User: What is the target, and where does the nanobody sit on it?

Target: MADLLAWIKSREEIVIMPKLDLTLNTQLPEEEVKKVVTELTSLTQVLLGKDPKVTRIHIYQNRSQCFVNAAYINESSVFDLVIYITKGTNTEEQKAQWLLATYQFLSEVLGGRGSQQPNYISIFELDARNWGYNGLSQYTRNH

Starting nanobody: QVQLQESGGGLVQAGGSLRLSCAASGNTSNIVRMGWYRQAPGKEREFVAAIILNILITYADSVKGRFTISRDNAKNTVYLQMNSLKPEDTAVYYCASRWTRYWGQGTQVTVSS

The two are predicted to dock like this:
Amino acid sequence: MADLLAWIKSREEIVIMPKLDLTLNTQLPEEEVKKVVTELTSLTQVLLGKDPKVTRIHIYQNRSQCFVNAAYINESSVFDLVIYITKGTNTEEQKAQWLLATYQFLSEVLGGRGSQQPNYISIFELDARNWGYNGLSQYTRNH
Amino acid sequence: QVQLQESGGGLVQAGGSLRLSCAASGNTSNIVRMGWYRQAPGKEREFVAAIILNILITYADSVKGRFTISRDNAKNTVYLQMNSLKPEDTAVYYCASRWTRYWGQGTQVTVSS
């Protein structure tokens, strides 16, 4: 009985694993990439309550091409950030704060060559049964 | 587009306290991060403290436990309460916004022993 209760409590504190994809049309130096992933991890932890030990970030910066109205954008930096989270694990206020904070941070990283094009940041909320890792859904892992 | 003005600097004896203020004006909607930096004579500017959305607060190791950053969103003002001041805290203190994109003019803090 006590071991089951302890297991239930530890499960209730487990934060659903998020995934971030950051796409850039430019190449950042290695030290700037480290700064970016460190700050994005911190913002995701504090504003969305996600465990940094399981927060995965993929950076796509080599060979990216960006077109607007079928015209190549080469003279300025743009970024696109997507996060994948489980539906229902974050409030609207948490999501709004995360969108604002990540935008302002990424704008600082790309300052000096900023684009007049929009920089998209998207929150992709997935039903716990519809995504997961290593062959199991998020729902299965928490039930 | 954001103007920052620091105030509250001055001369104080070691062990004393000061409270710095930084008022933001201009396009102040959606200011996410406000921070304090300092520059001592002959040294590079260094991070002191930052506050993000009144939620995430960070301090340099050299000031932890002595300095407290806070923010009044209604006044668009950030504060740095500096306690237990030491001579090595002597520097020009700068306010920064949008991480390090906008800077104030600085306010001198001098701590005498």

Advisor: The target is 4-oxalocrotonate tautomerase from Gammaproteobacteria. The site is helical, with nonpolar L43, V46, L47, L100, A101 and F105 alongside polar Q97 and Q104 and acidic E39 and E108. All structures and binding outcomes here are computed, with no laboratory measurement. Numbering runs sequentially along each chain, without an antibody scheme. Changes are always in the binder, and each mutant is compared with the parent sequence, the best design so far.

User: Binder I55, in CDR2, touches target V46. Would it bind better or worse after I55->K?

Advisor: Better, by prediction, so the change stays. K55 lies against target Q97 and hydrogen-bonds to it, probably because lysine's long chain carries a donor within reach of that amide.

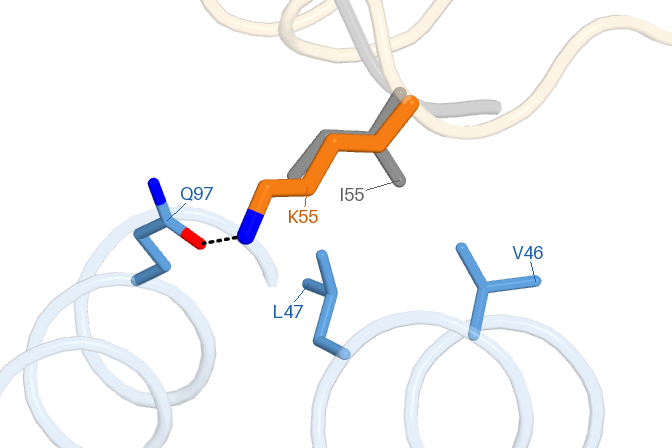
I55->K near target V46, L47 and Q97, with the old side chain gray, the new one orange and target residues blue. Throughout, dashed lines are the polar contacts of just the one model drawn; the discussion ignores those that don't recur across predictions.

User: L53, also in CDR2, contacts target Q97. Would L53->F hurt the binder's grip?

Advisor: No, it is predicted to improve it, and F53 is kept. The ring reaches target L47 as well as Q97, plausibly covering more nonpolar surface.

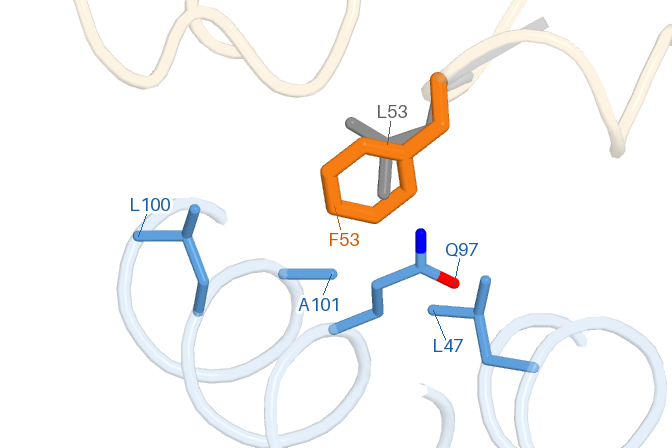
L53->F beside target L47, Q97, L100 and A101.

User: CDR2's I57 has no steady target contact. How would binding shift with I57->L?

Advisor: It is expected to strengthen, so L57 joins the parent sequence. It meets target S42 and V46, perhaps because leucine branches farther from the backbone. Binder R33 also gains a salt bridge to target E39, though some contacts elsewhere are lost.

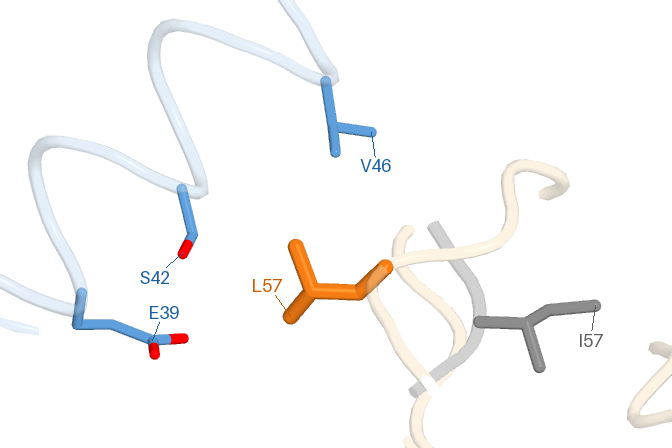
I57->L with target E39, S42 and V46.

User: F53 rests against target L47 and Q97. Describe the change in predicted affinity from reverting it, F53->L.

Advisor: Predicted affinity falls sharply, so F53 stays. Leucine keeps L47 but loses Q97, and the binder's R33 salt bridge disappears. The ring may help seat the whole interface.

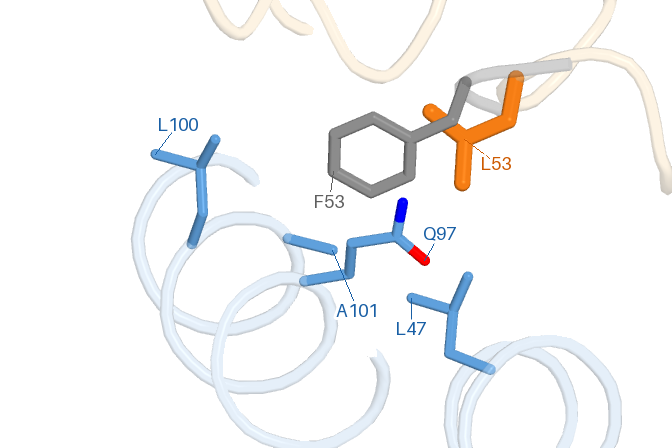
F53->L near target L47, Q97, L100 and A101.

User: I only have budget for mutants that improve binding. V32, in CDR1, touches target L100, A101 and Q104. Does V32->L qualify?

Advisor: It doesn't; predicted binding goes down. Leucine loses A101, and binder K55 and L57 lose target V46. The longer side chain probably fits less snugly and displaces CDR2.

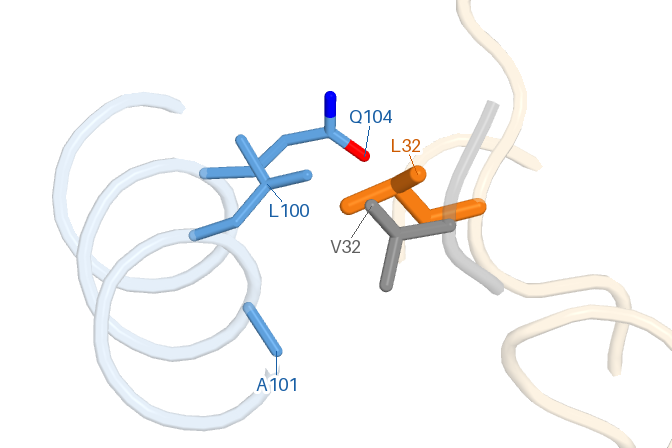
V32->L against target L100, A101 and Q104.

User: W99, in CDR3, hydrogen-bonds to target E39 and touches L43, A101, Q104, F105 and E108. Better or worse after W99->L?

Advisor: Much worse, apparently: the prediction finds no reliable placement for the binder. Leucine likely cannot fill the indole's space, and its side chain offers no hydrogen bond.

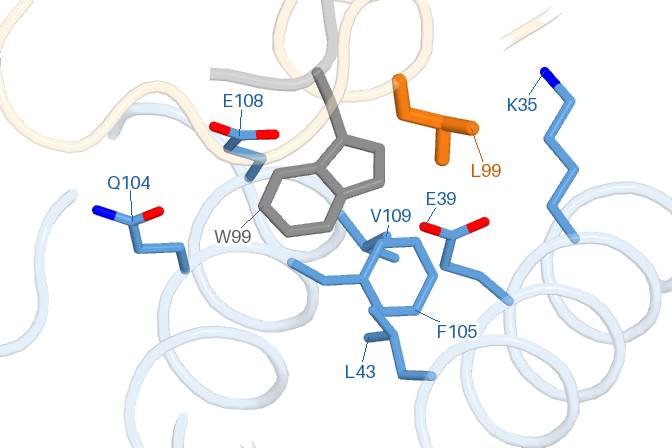
W99->L among target K35, E39, L43, Q104, F105, E108 and V109.

User: Would V32->N, at that contact with target L100, A101 and Q104, hurt the grip?

Advisor: Yes, predicted binding weakens greatly, and the binder's position becomes uncertain. Burying a polar amide against leucine and alanine is probably costly.

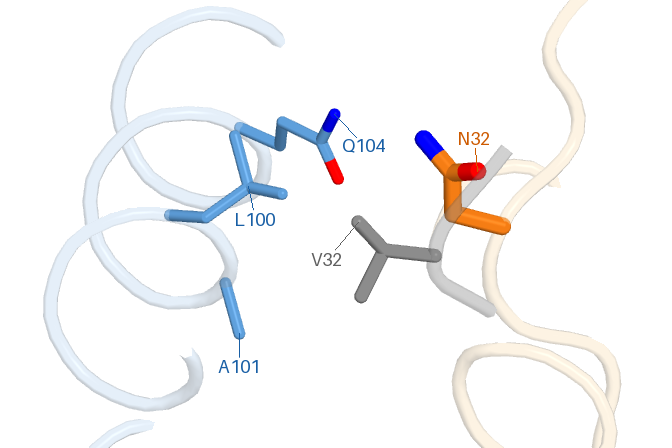
V32->N beside target L100, A101 and Q104.

User: F53 touches target L47 and Q97, while N54 and T58 have no lasting contacts. How would binding shift with F53->W/N54->D/T58->K?

Advisor: It would probably strengthen, and all three carry forward. W53 spans target L47, Q97, L100 and A101, while binder R98 gains a salt bridge to target E108. D54 and K58 make no steady contact, so the larger ring is a plausible cause, but this mutant cannot separate the changes.

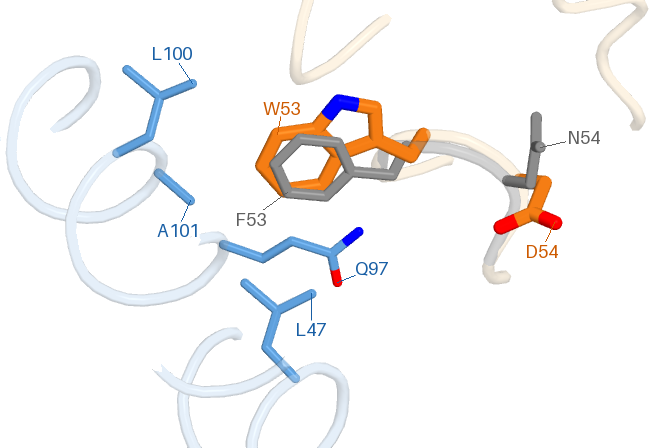
F53->W/N54->D with target L47, Q97, L100 and A101.

User: In CDR2, I52 touches target L47, L56 grazes V46, and L57 covers S42, L43 and V46. What does I52->S/L56->K/L57->F do to predicted affinity?

Advisor: It falls steeply, with no dependable binding arrangement. Losing two nonpolar side chains while enlarging a third may spoil the fit to this helix, though no single change can be blamed.

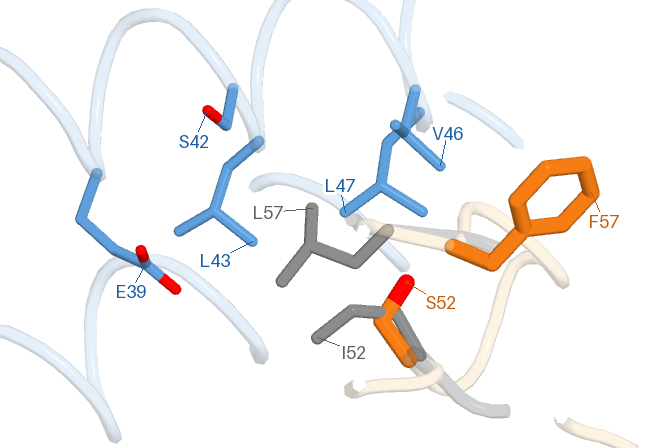
I52->S/L57->F laid onto the parent's pose, near target E39, S42, L43, V46 and L47.

User: Does I52->V, trimming the residue against target L47, earn a place in my budget?

Advisor: It doesn't; predicted binding is flat, so I52 remains. Valine still reaches L47, suggesting the extra carbon adds little.

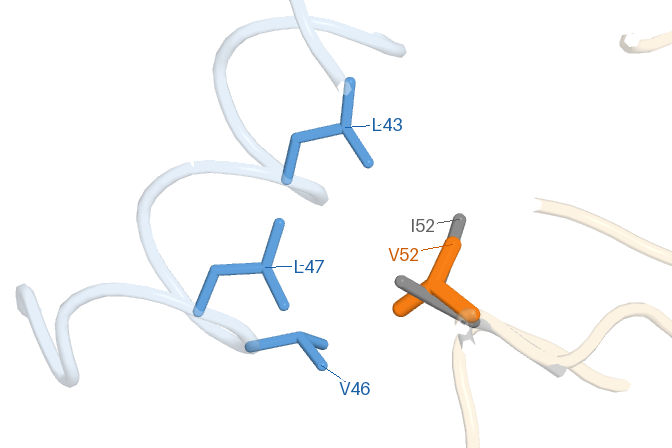
I52->V beside target L43, V46 and L47.

User: V32 touches target L100, A101 and Q104, R33 pairs with E39, and I52 meets L47. Better or worse after V32->I/R33->G/I52->V?

Advisor: Far worse, the prediction says. I32 and V52 keep those contacts, but G33 loses the salt bridge, and binder R98 switches from target E108 to E39. Since I52->V alone is neutral, losing R33 is the likelier cause, although I32 could contribute.

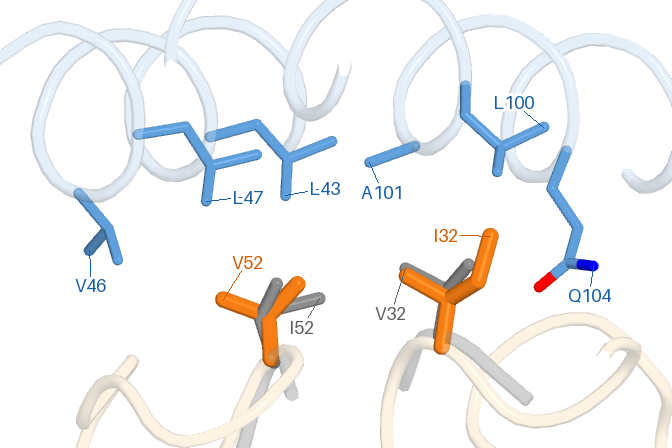
V32->I/I52->V with target L43, V46, L47, L100, A101 and Q104.

User: W99 hydrogen-bonds to target E39 and contacts L43, A101, Q104 and F105. Would W99->D hurt the grip?

Advisor: Yes, severely in the prediction, which yields no trustworthy complex. Aspartate removes the ring and presumably brings negative charge near target E39 and E108.

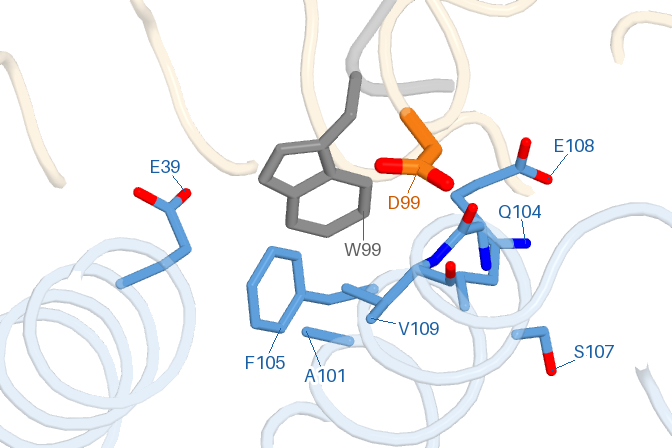
W99->D laid onto the parent's pose, amid target E39, A101, Q104, F105, S107, E108 and V109.

User: I52 touches target L47, and CDR3's R98 and R101 both form salt bridges with E108. How would binding shift with I52->Y/R98->L/R101->T?

Advisor: It would likely weaken a great deal. Y52 moves to target L43 and hydrogen-bonds to E39, which binder R33 releases. L98 only skims the target, while T101 hydrogen-bonds to E108. The new bonds may not repay the lost charge pairing, but the causes are entangled.

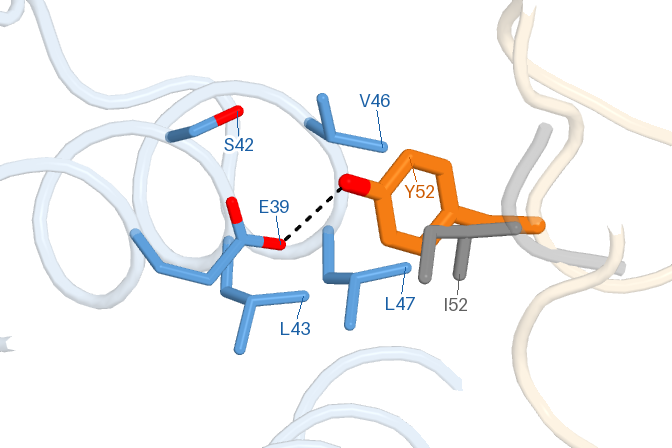
I52->Y near target E39, S42, L43, V46 and L47.

User: W53 spans target L47, Q97, L100 and A101, L57 covers S42, L43 and V46, and binder T100 has no steady contact. Describe predicted affinity after W53->A/L57->P/T100->G.

Advisor: Predicted affinity falls, and the binder shifts position. A53 just brushes target V46, P57 loses contact, and G100 grazes E108. Removing two nonpolar supports together probably lets it slide.

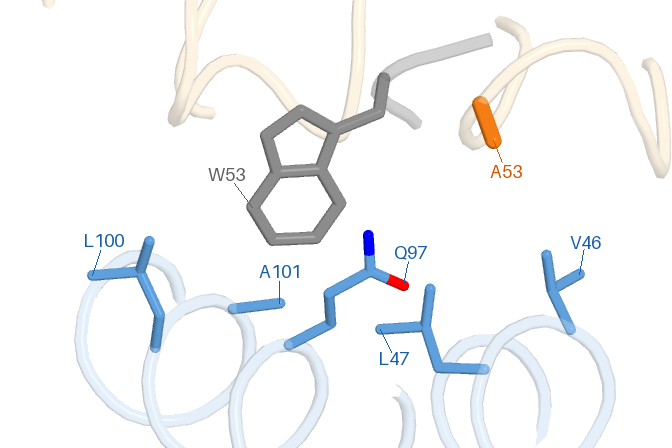
W53->A with target V46, L47, Q97, L100 and A101.

User: Does W53->G alone, at that same patch, qualify for my budget?

Advisor: It doesn't; modelled binding goes down. Glycine makes no steady contact, and binder V32 loses target Q104, supporting a role for the ring. Size is not the whole explanation, though: leucine here costs an earlier parent more, which the contacts don't fully account for.

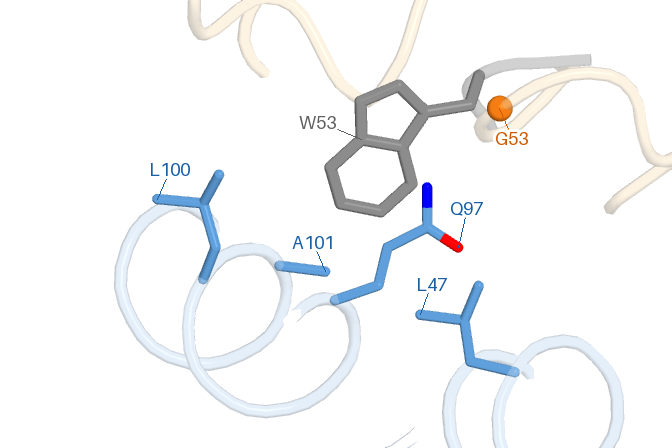
W53->G beside target L47, Q97, L100 and A101.

User: Would binding be better or worse with W99->S, where the indole meets target E39, L43, A101, Q104 and F105?

Advisor: Far worse, by prediction, with no convincing docked position. Serine can donate a hydrogen bond but is tiny. Like leucine and aspartate, it probably leaves too much space unfilled.

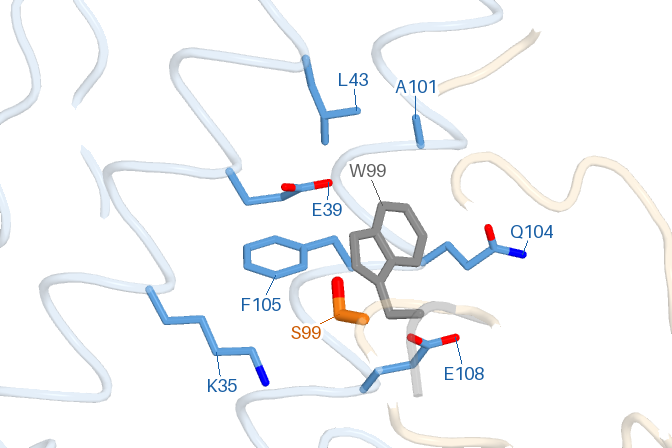
W99->S among target K35, E39, L43, A101, Q104, F105 and E108.

User: R98 forms a salt bridge with target E108. Would R98->N hurt the grip?

Advisor: No, predicted binding holds steady, and the parent sequence stands. N98 only brushes target Q104 and E108, but binder T100 gains a hydrogen bond to E108. That bond and binder R101 may compensate.

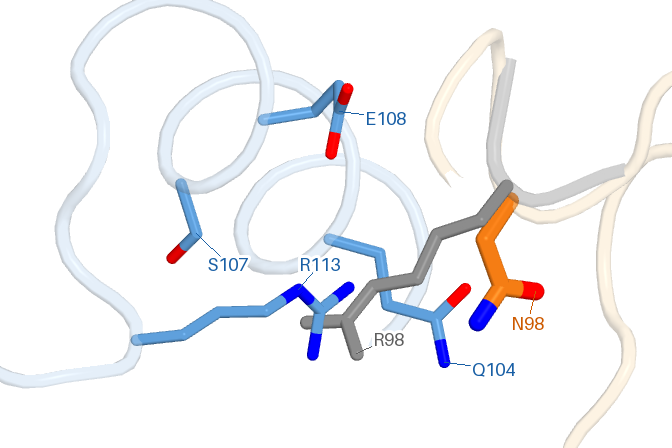
R98->N near target Q104, S107, E108 and R113.

User: I52 touches target L47, W53 spans L47, Q97, L100 and A101, and K55 now touches V46. How would binding shift with I52->F/W53->S/K55->Q?

Advisor: It would likely weaken drastically, with no credible placement. Crowding at 52 could compound the lost ring at 53, but the individual effects are unknown.

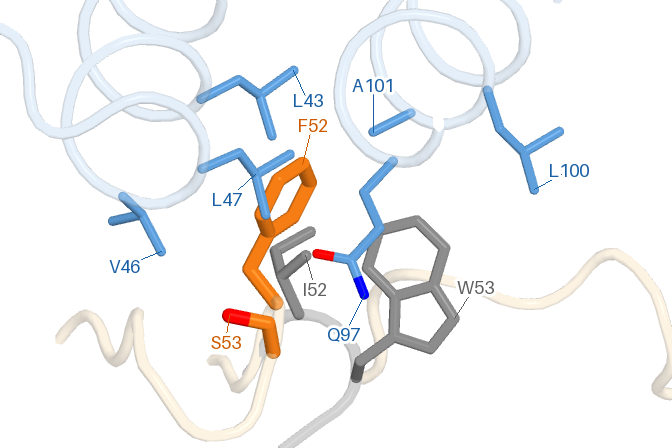
I52->F/W53->S laid onto the parent's pose, with target L43, V46, L47, Q97, L100 and A101.

User: Which design is best overall?

Advisor: The one carrying F53->W/N54->D/T58->K on top of the earlier accepted changes, so it differs from the start by L53->W/N54->D/I55->K/I57->L/T58->K. It is predicted to bind far better than the start, with moderate confidence in the interface.

Final nanobody: QVQLQESGGGLVQAGGSLRLSCAASGNTSNIVRMGWYRQAPGKEREFVAAIIWDKLLKYADSVKGRFTISRDNAKNTVYLQMNSLKPEDTAVYYCASRWTRYWGQGTQVTVSS

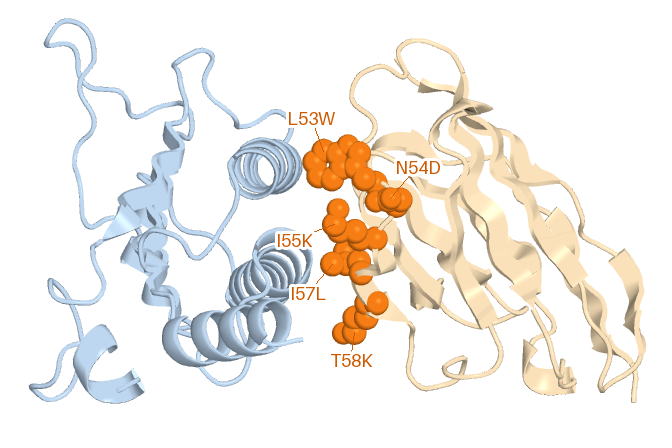
The final complex, with the target pale blue, the binder pale orange and side chains that differ from the start as orange spheres.

User: What does this target want from a binder?

Advisor: The predictions favor two aromatic anchors: tryptophan at binder 99, against target E39, L43, A101, Q104 and F105, and a large ring at 53, over target L47, Q97, L100 and A101. Around them, they favor compact valine at 32, isoleucine or valine at 52, leucine at 57 against target S42, L43 and V46, and lysine at 55.

Positive charge appears to suit the acidic edges, with binder R33 facing target E39 and binder R101 facing target E108, though neither is tested alone; R98 is replaceable by asparagine. The predictions argue against shrinking either anchor or putting leucine or a polar amide at 32. Less certainly, since these come in combined mutants, they discourage rings at 52 and removing R33.